# A nanobody against an anti-sigma F factor antagonist

The surface covered by this nanobody was a largely helical face of an anti-sigma F factor antagonist from Bacillota. Leucine, isoleucine and methionine side chains made up much of it, with serines and charged residues around them. All structures and binding effects described here were inferred by computation rather than observed.

Target sequence: MGLSLRMKRNQNVLVVRLAGELDHHTAEKVRTSIEAELDKGVSTHLVLNLADLEFMDSSGLGVILGRYKKVSQLGGKMILCSIKPSVYRLMEMSGLFKILPTYDDEERAIIACGVAS

Starting binder: QVQLQESGGGLVQAGGSLRLSCAASGRDINLNLMGWYRQAPGKERELVATINYEGDSLYADSVRGRFTIARDNAKNTVYLQMNSLNPEDTAVYYCNAMSLDVEYLEITDYWGQGTQVTVSS

Numbering runs sequentially along each chain, not by an antibody scheme. Each round made replacements in the reference, the best binder up to that point.

Round 1. Y53R+Y104L replaced the binder's Tyr53 in CDR2, which had no steady contact, and Tyr104 in CDR3, which grazed target Lys69. The pair presumably made a binder superior to the starting design, and it became the reference. Arg53 also stayed clear of the target, while the backbone of Leu104 hydrogen-bonded to Lys69. The loop may have settled more favorably, though neither replacement was tested alone.

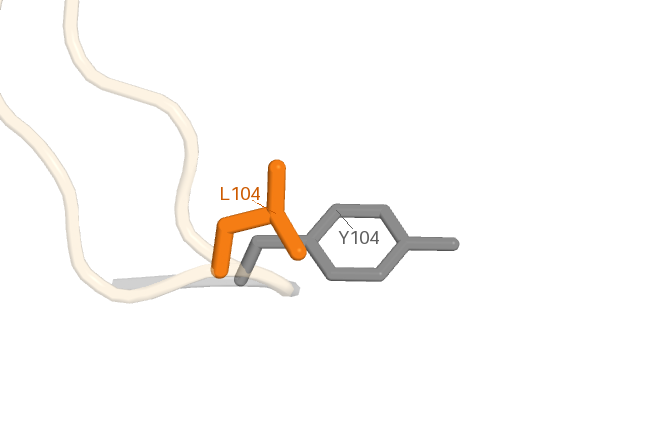
Y104L, with the old side chain gray and the new one orange; target residues, blue in close-ups, are too distant to be drawn here. Each close-up shows one of several predicted models, with close polar atoms joined by dashes; the text goes by what most predictions agree on, which may be fewer bonds.

Round 2. L105Y+I107W replaced two CDR3 residues: Leu105 lay against target Leu65, Tyr68, Lys69 and Ile99, and Ile107 against Leu61, Gly62 and Leu65. With these replacements, predicted affinity fell sharply. Tyr105 retained only Tyr68, and Trp107 left Leu61 while spreading onto target Ser58 and Ser59. The rings probably fitted this hydrophobic surface less closely than branched chains did.

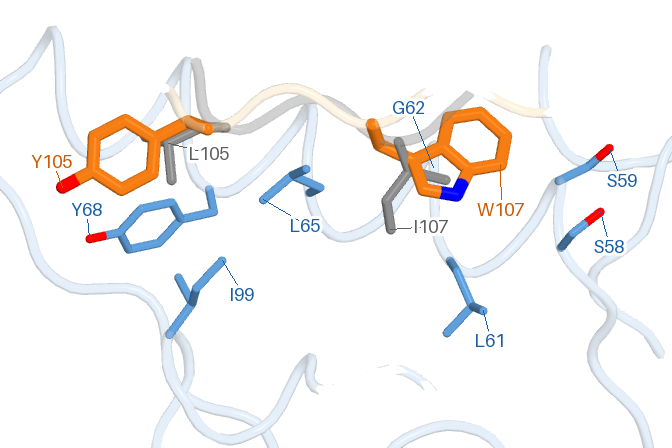
I107W and L105Y with target Leu61, Gly62, Leu65, Tyr68 and Ile99.

Round 3. V102E+E103R altered CDR3, where Val102 touched target Ile99 and Glu103 had no steady partner. Predicted affinity improved, and both replacements entered the reference. Glu102 formed a salt bridge with target Lys98, whereas Arg103 made no lasting contact. Charge pairing at the edge of the hydrophobic patch was a plausible cause, although its contribution was not isolated.

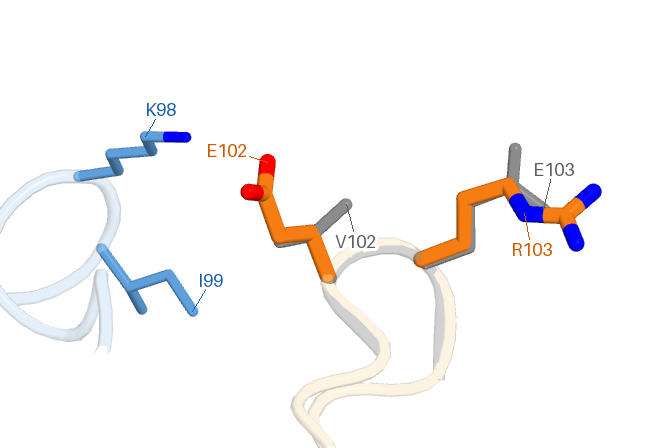
V102E and E103R with target Lys98 and Ile99.

Round 4. D56W+L104I replaced Asp56 in CDR2, which rested on target Met93, and Leu104, whose backbone bonded to target Lys69. The resulting binder was predicted to be inferior to the reference. Trp56 touched Met93 and target Glu92, and Ile104 kept the backbone bond. However, the binder's Asp109 lost its bond to the target Ser59 backbone and Trp111 left target Asp57, suggesting a small shift in seating.

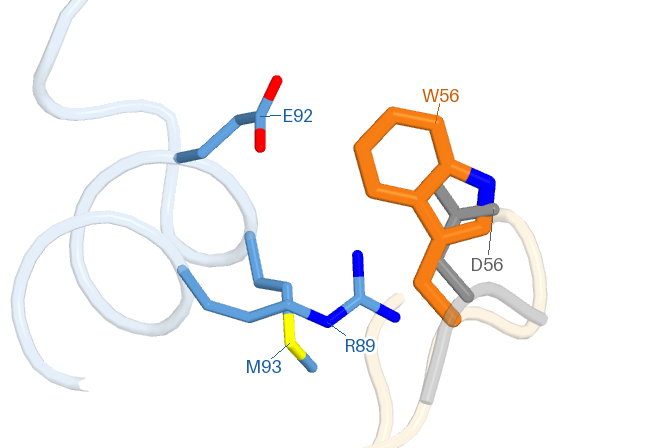
D56W with target Arg89, Glu92 and Met93.

Round 5. D56F+I107M exchanged Asp56, on target Met93, and Ile107, on target Leu61, Gly62 and Leu65. Computed affinity dropped steeply. Phe56 only brushed Met93, Met107 kept the isoleucine's partners, and the binder's Asn96 lost its hydrogen bond to target Ser58. A flexible methionine may have braced the loop less well, but the contacts did not show which replacement cost more.

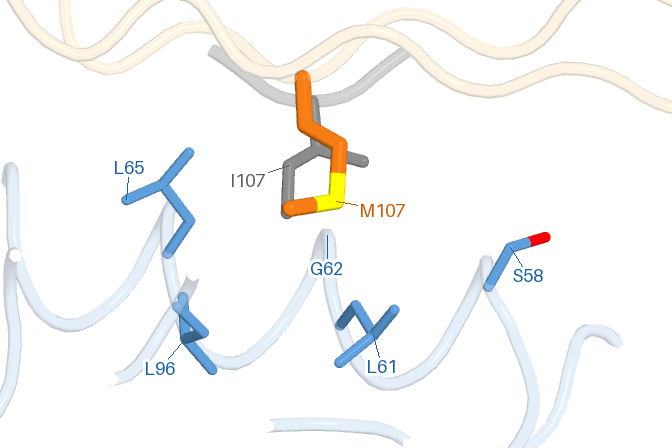
I107M with target Ser58, Leu61, Gly62, Leu65 and Leu96.

Round 6. M98L+L105T replaced Met98 in CDR3, which spanned target Ser58 and Ser94, and Leu105, now on target Leu65, Tyr68 and Ile99. Expected affinity worsened greatly. Leu98 traded Ser94 for target Leu61, and Thr105 lost Ile99. Both new side chains were shorter and probably could not bridge the same surfaces.

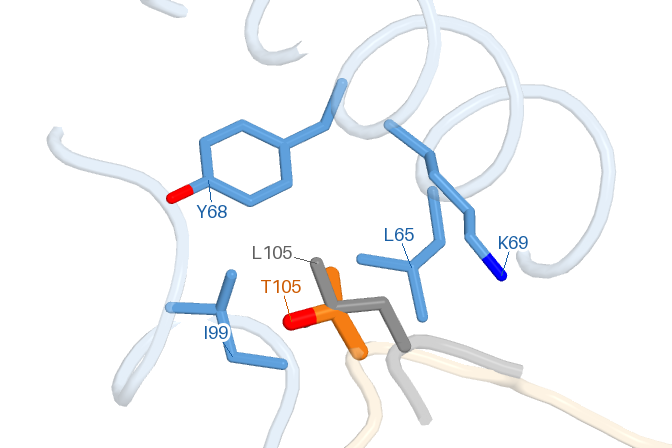
L105T with target Leu65, Tyr68, Lys69 and Ile99.

Round 7. L33T+S57A changed Leu33 in CDR1, which sat against target Met93 and Ser94, and Ser57 in CDR2, which grazed target Arg89 and Met93. This presumably left the binder weaker than the reference. Ala57 gained a backbone hydrogen bond to Arg89, but Thr33 scarcely reached the leucine's partners, and framework Tyr37 left target Phe55 and Asp57. The lost packing may have outweighed the new bond.

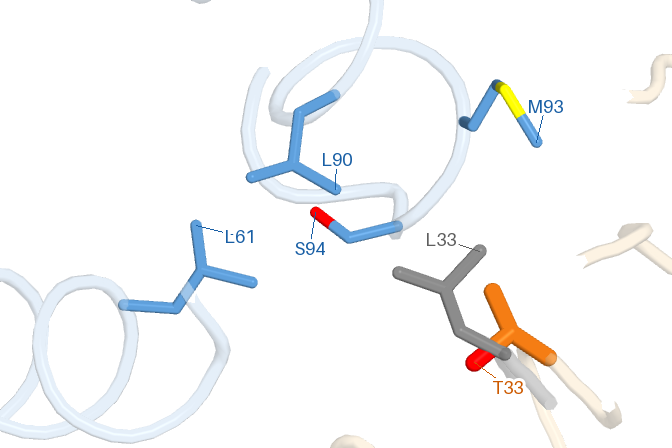
L33T with target Leu61, Leu90, Met93 and Ser94.

Round 8. L104Q+L105F replaced Leu104, bonded through its backbone to target Lys69, and Leu105, in contact with target Leu65, Tyr68 and Ile99. Modelled affinity fell. Gln104 and Phe105 preserved all of these interactions, so the contacts did not explain the decline.

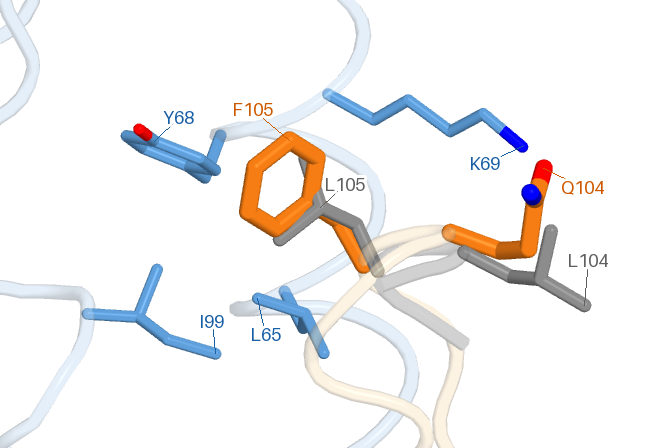
L105F and L104Q with target Leu65, Tyr68, Lys69 and Ile99.

Round 9. M98K+L105V replaced Met98, on target Ser58 and Ser94, and Leu105, on target Leu65, Tyr68 and Ile99. Predicted affinity worsened markedly. Lys98 of the binder retained only Ser58, while Val105 touched Tyr68 and Lys69 but neither aliphatic partner. A charge near nonpolar surface and a shortened side chain could both have contributed.

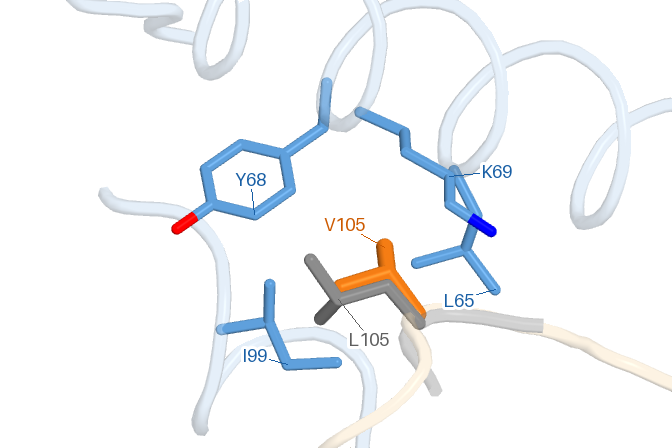
L105V with target Leu65, Tyr68, Lys69 and Ile99.

Round 10. N96D+I107Y altered Asn96 in CDR3, hydrogen-bonded to target Ser58, and Ile107, against target Leu61, Gly62 and Leu65. The binder was predicted to be far inferior to the reference. Tyr107 kept those partners and bonded to the Ser58 backbone, but Asp96 lost its bond, and the binder's Glu106 lost a salt bridge with target Lys69. The ring may have displaced the loop, or the new carboxylate may have been poorly accommodated.

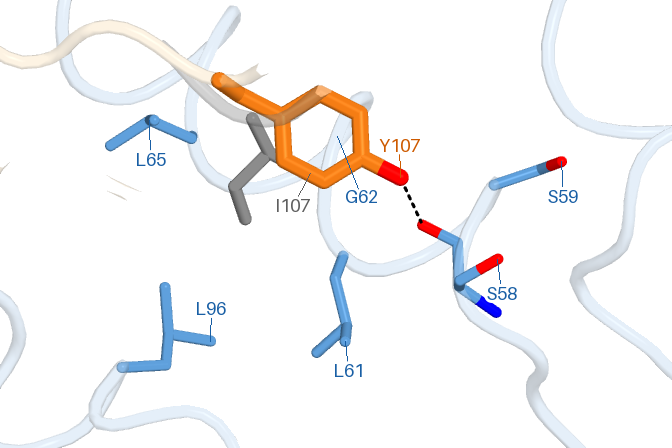
I107Y with target Ser58, Leu61, Gly62 and Leu65.

Round 11. L58F+L104I replaced Leu58 in CDR2, which covered target Arg89, Leu90 and Met93, and Leu104, with its backbone bond to target Lys69. Computed affinity declined. Phe58 exchanged Leu90 for target Ser86, and Ile104 this time barely reached Lys69. Trading a nonpolar partner for a polar one was a possible cost, though isoleucine at 104 had also accompanied a decline in round 4.

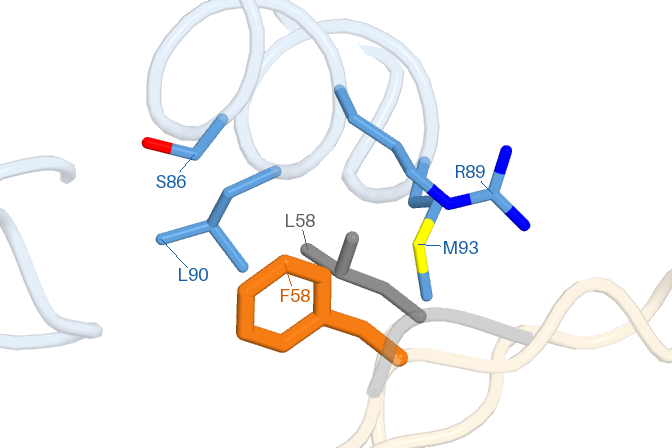
L58F with target Ser86, Arg89, Leu90 and Met93.

Round 12. L100Y+D109A changed two CDR3 residues: Leu100, against target Gly95 and Ile99, and Asp109, hydrogen-bonded to target Ser58 and Ser59. Expected affinity worsened. Tyr100 moved onto target Leu65 and Leu96, and the binder's Leu105 lost Ile99. Ala109 still touched Ser58 but had no side-chain acceptor. Uncovering Ile99 and giving up the serine bonds were both likely penalties.

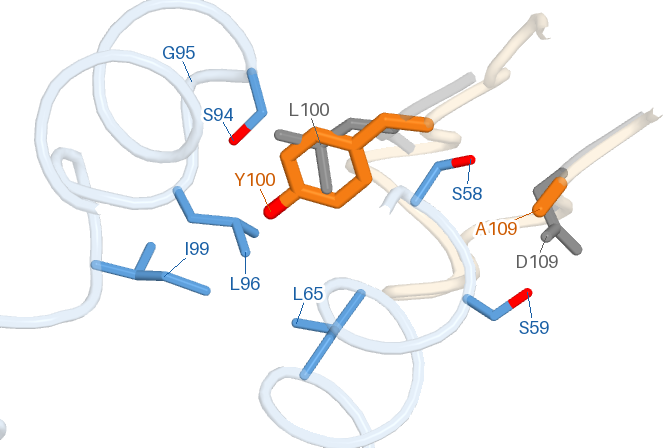
L100Y and D109A with target Ser58, Ser59, Leu65, Gly95, Leu96 and Ile99.

Round 13. E54R+L104E replaced Glu54 in CDR2, which had no steady contact, and Leu104, backbone-bonded to target Lys69. The binder was presumably on par with the reference, which was retained. Arg54 found no partner and Glu104 kept the bond. Both side chains probably faced solvent, where changes of charge mattered little.

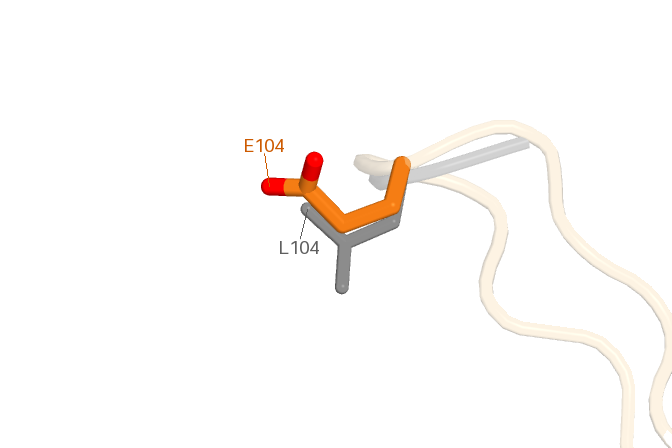
L104E, with no target residue near enough to be drawn.

Round 14. I51L+L100K exchanged Ile51 in CDR2, which grazed target Met93, and Leu100, on target Gly95 and Ile99. Predicted affinity fell substantially. Leu51 remained marginal. Lys100 gave up the leucine's packing and bonded to the target Ser94 backbone, while the binder's Asn32 lost its own bond there. The salt bridge from Glu102 to target Lys98 also disappeared, so the added positive charge may have disturbed this whole edge.

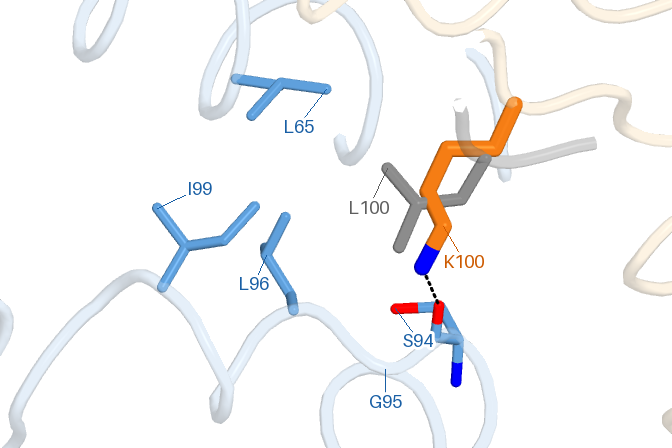
L100K with target Leu65, Ser94, Gly95, Leu96 and Ile99.

Round 15. D56Q+S57Y replaced Asp56, resting on target Met93, and Ser57, lightly touching target Arg89 and Met93. Modelled affinity worsened. Gln56 kept Met93 and Tyr57 merely brushed it. Farther away, the binder's Tyr37 left target Phe55 and Asn96 lost its bond to target Ser58. The local contacts offered no clear cause.

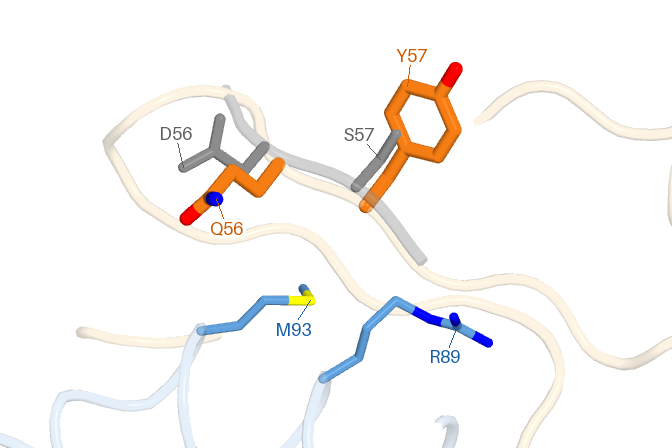
D56Q and S57Y with target Arg89 and Met93.

Round 16. L33Y+L100Y replaced Leu33, on target Met93 and Ser94, and Leu100, on target Gly95 and Ile99. The predicted binder was much inferior to the reference. Tyr33 reached target Leu61 and Leu90 but left Met93, as did the binder's Leu58. Tyr100 reached target Leu65 and Leu96 but, as in round 12, both it and Leu105 came away from Ile99. The rings apparently found new partners by disrupting the existing fit.

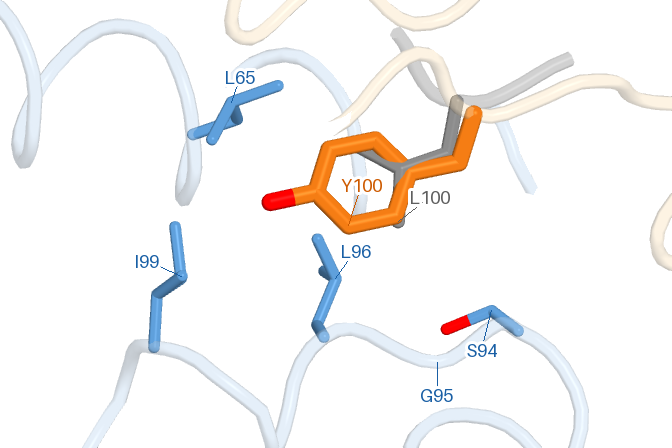
L100Y with target Leu65, Gly95, Leu96 and Ile99.

Round 17. L105P+D109R changed Leu105, against target Leu65, Tyr68 and Ile99, and Asp109, bonded to target Ser58 and Ser59. Computed affinity dropped heavily. Pro105 lost Leu65, and Arg109 kept a bond to Ser59 but lost those to Ser58 and the Ser59 backbone. Proline probably constrained the loop, and arginine could not accept hydrogen bonds as the carboxylate had.

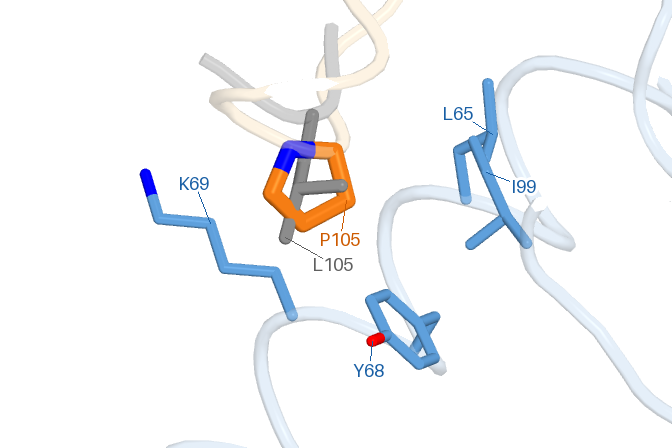
L105P with target Leu65, Tyr68, Lys69 and Ile99.

The best design overall came from round 3 and carried Y53R+V102E+E103R+Y104L. It was predicted to bind better than the starting nanobody, with a confidently modelled interface.

Final binder: QVQLQESGGGLVQAGGSLRLSCAASGRDINLNLMGWYRQAPGKERELVATINREGDSLYADSVRGRFTIARDNAKNTVYLQMNSLNPEDTAVYYCNAMSLDERLLEITDYWGQGTQVTVSS

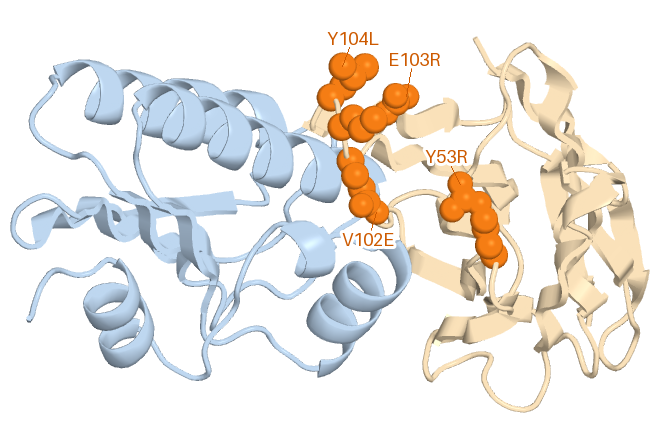
The final complex, with the target pale blue, the binder pale orange and the side chains that differ from the start as orange spheres.

The predictions favored aliphatic side chains of the original shapes over the target's hydrophobic face. The binder's Leu100, Leu105 and Ile107 covered the stretch from target Leu61 and Leu65 to Ile99, while Leu33, Leu58 and Met98 lay around target Met93 and Ser94. Among polar groups, they favored Asn96 and Asp109 at target Ser58 and Ser59, and acidic residues at 102 and 106 facing target Lys98 and Lys69. Framework Tyr37 and Trp111 completed the interface near target Asp57, and position 104 contributed through its backbone.

Because replacements came in pairs, these preferences remained inferences. The predictions argued against aromatic rings or shorter side chains at the aliphatic positions, lysine at 98 or 100, and replacing Asp56 or Asp109. The predicted gains came from changes at the rim that left the central packing intact.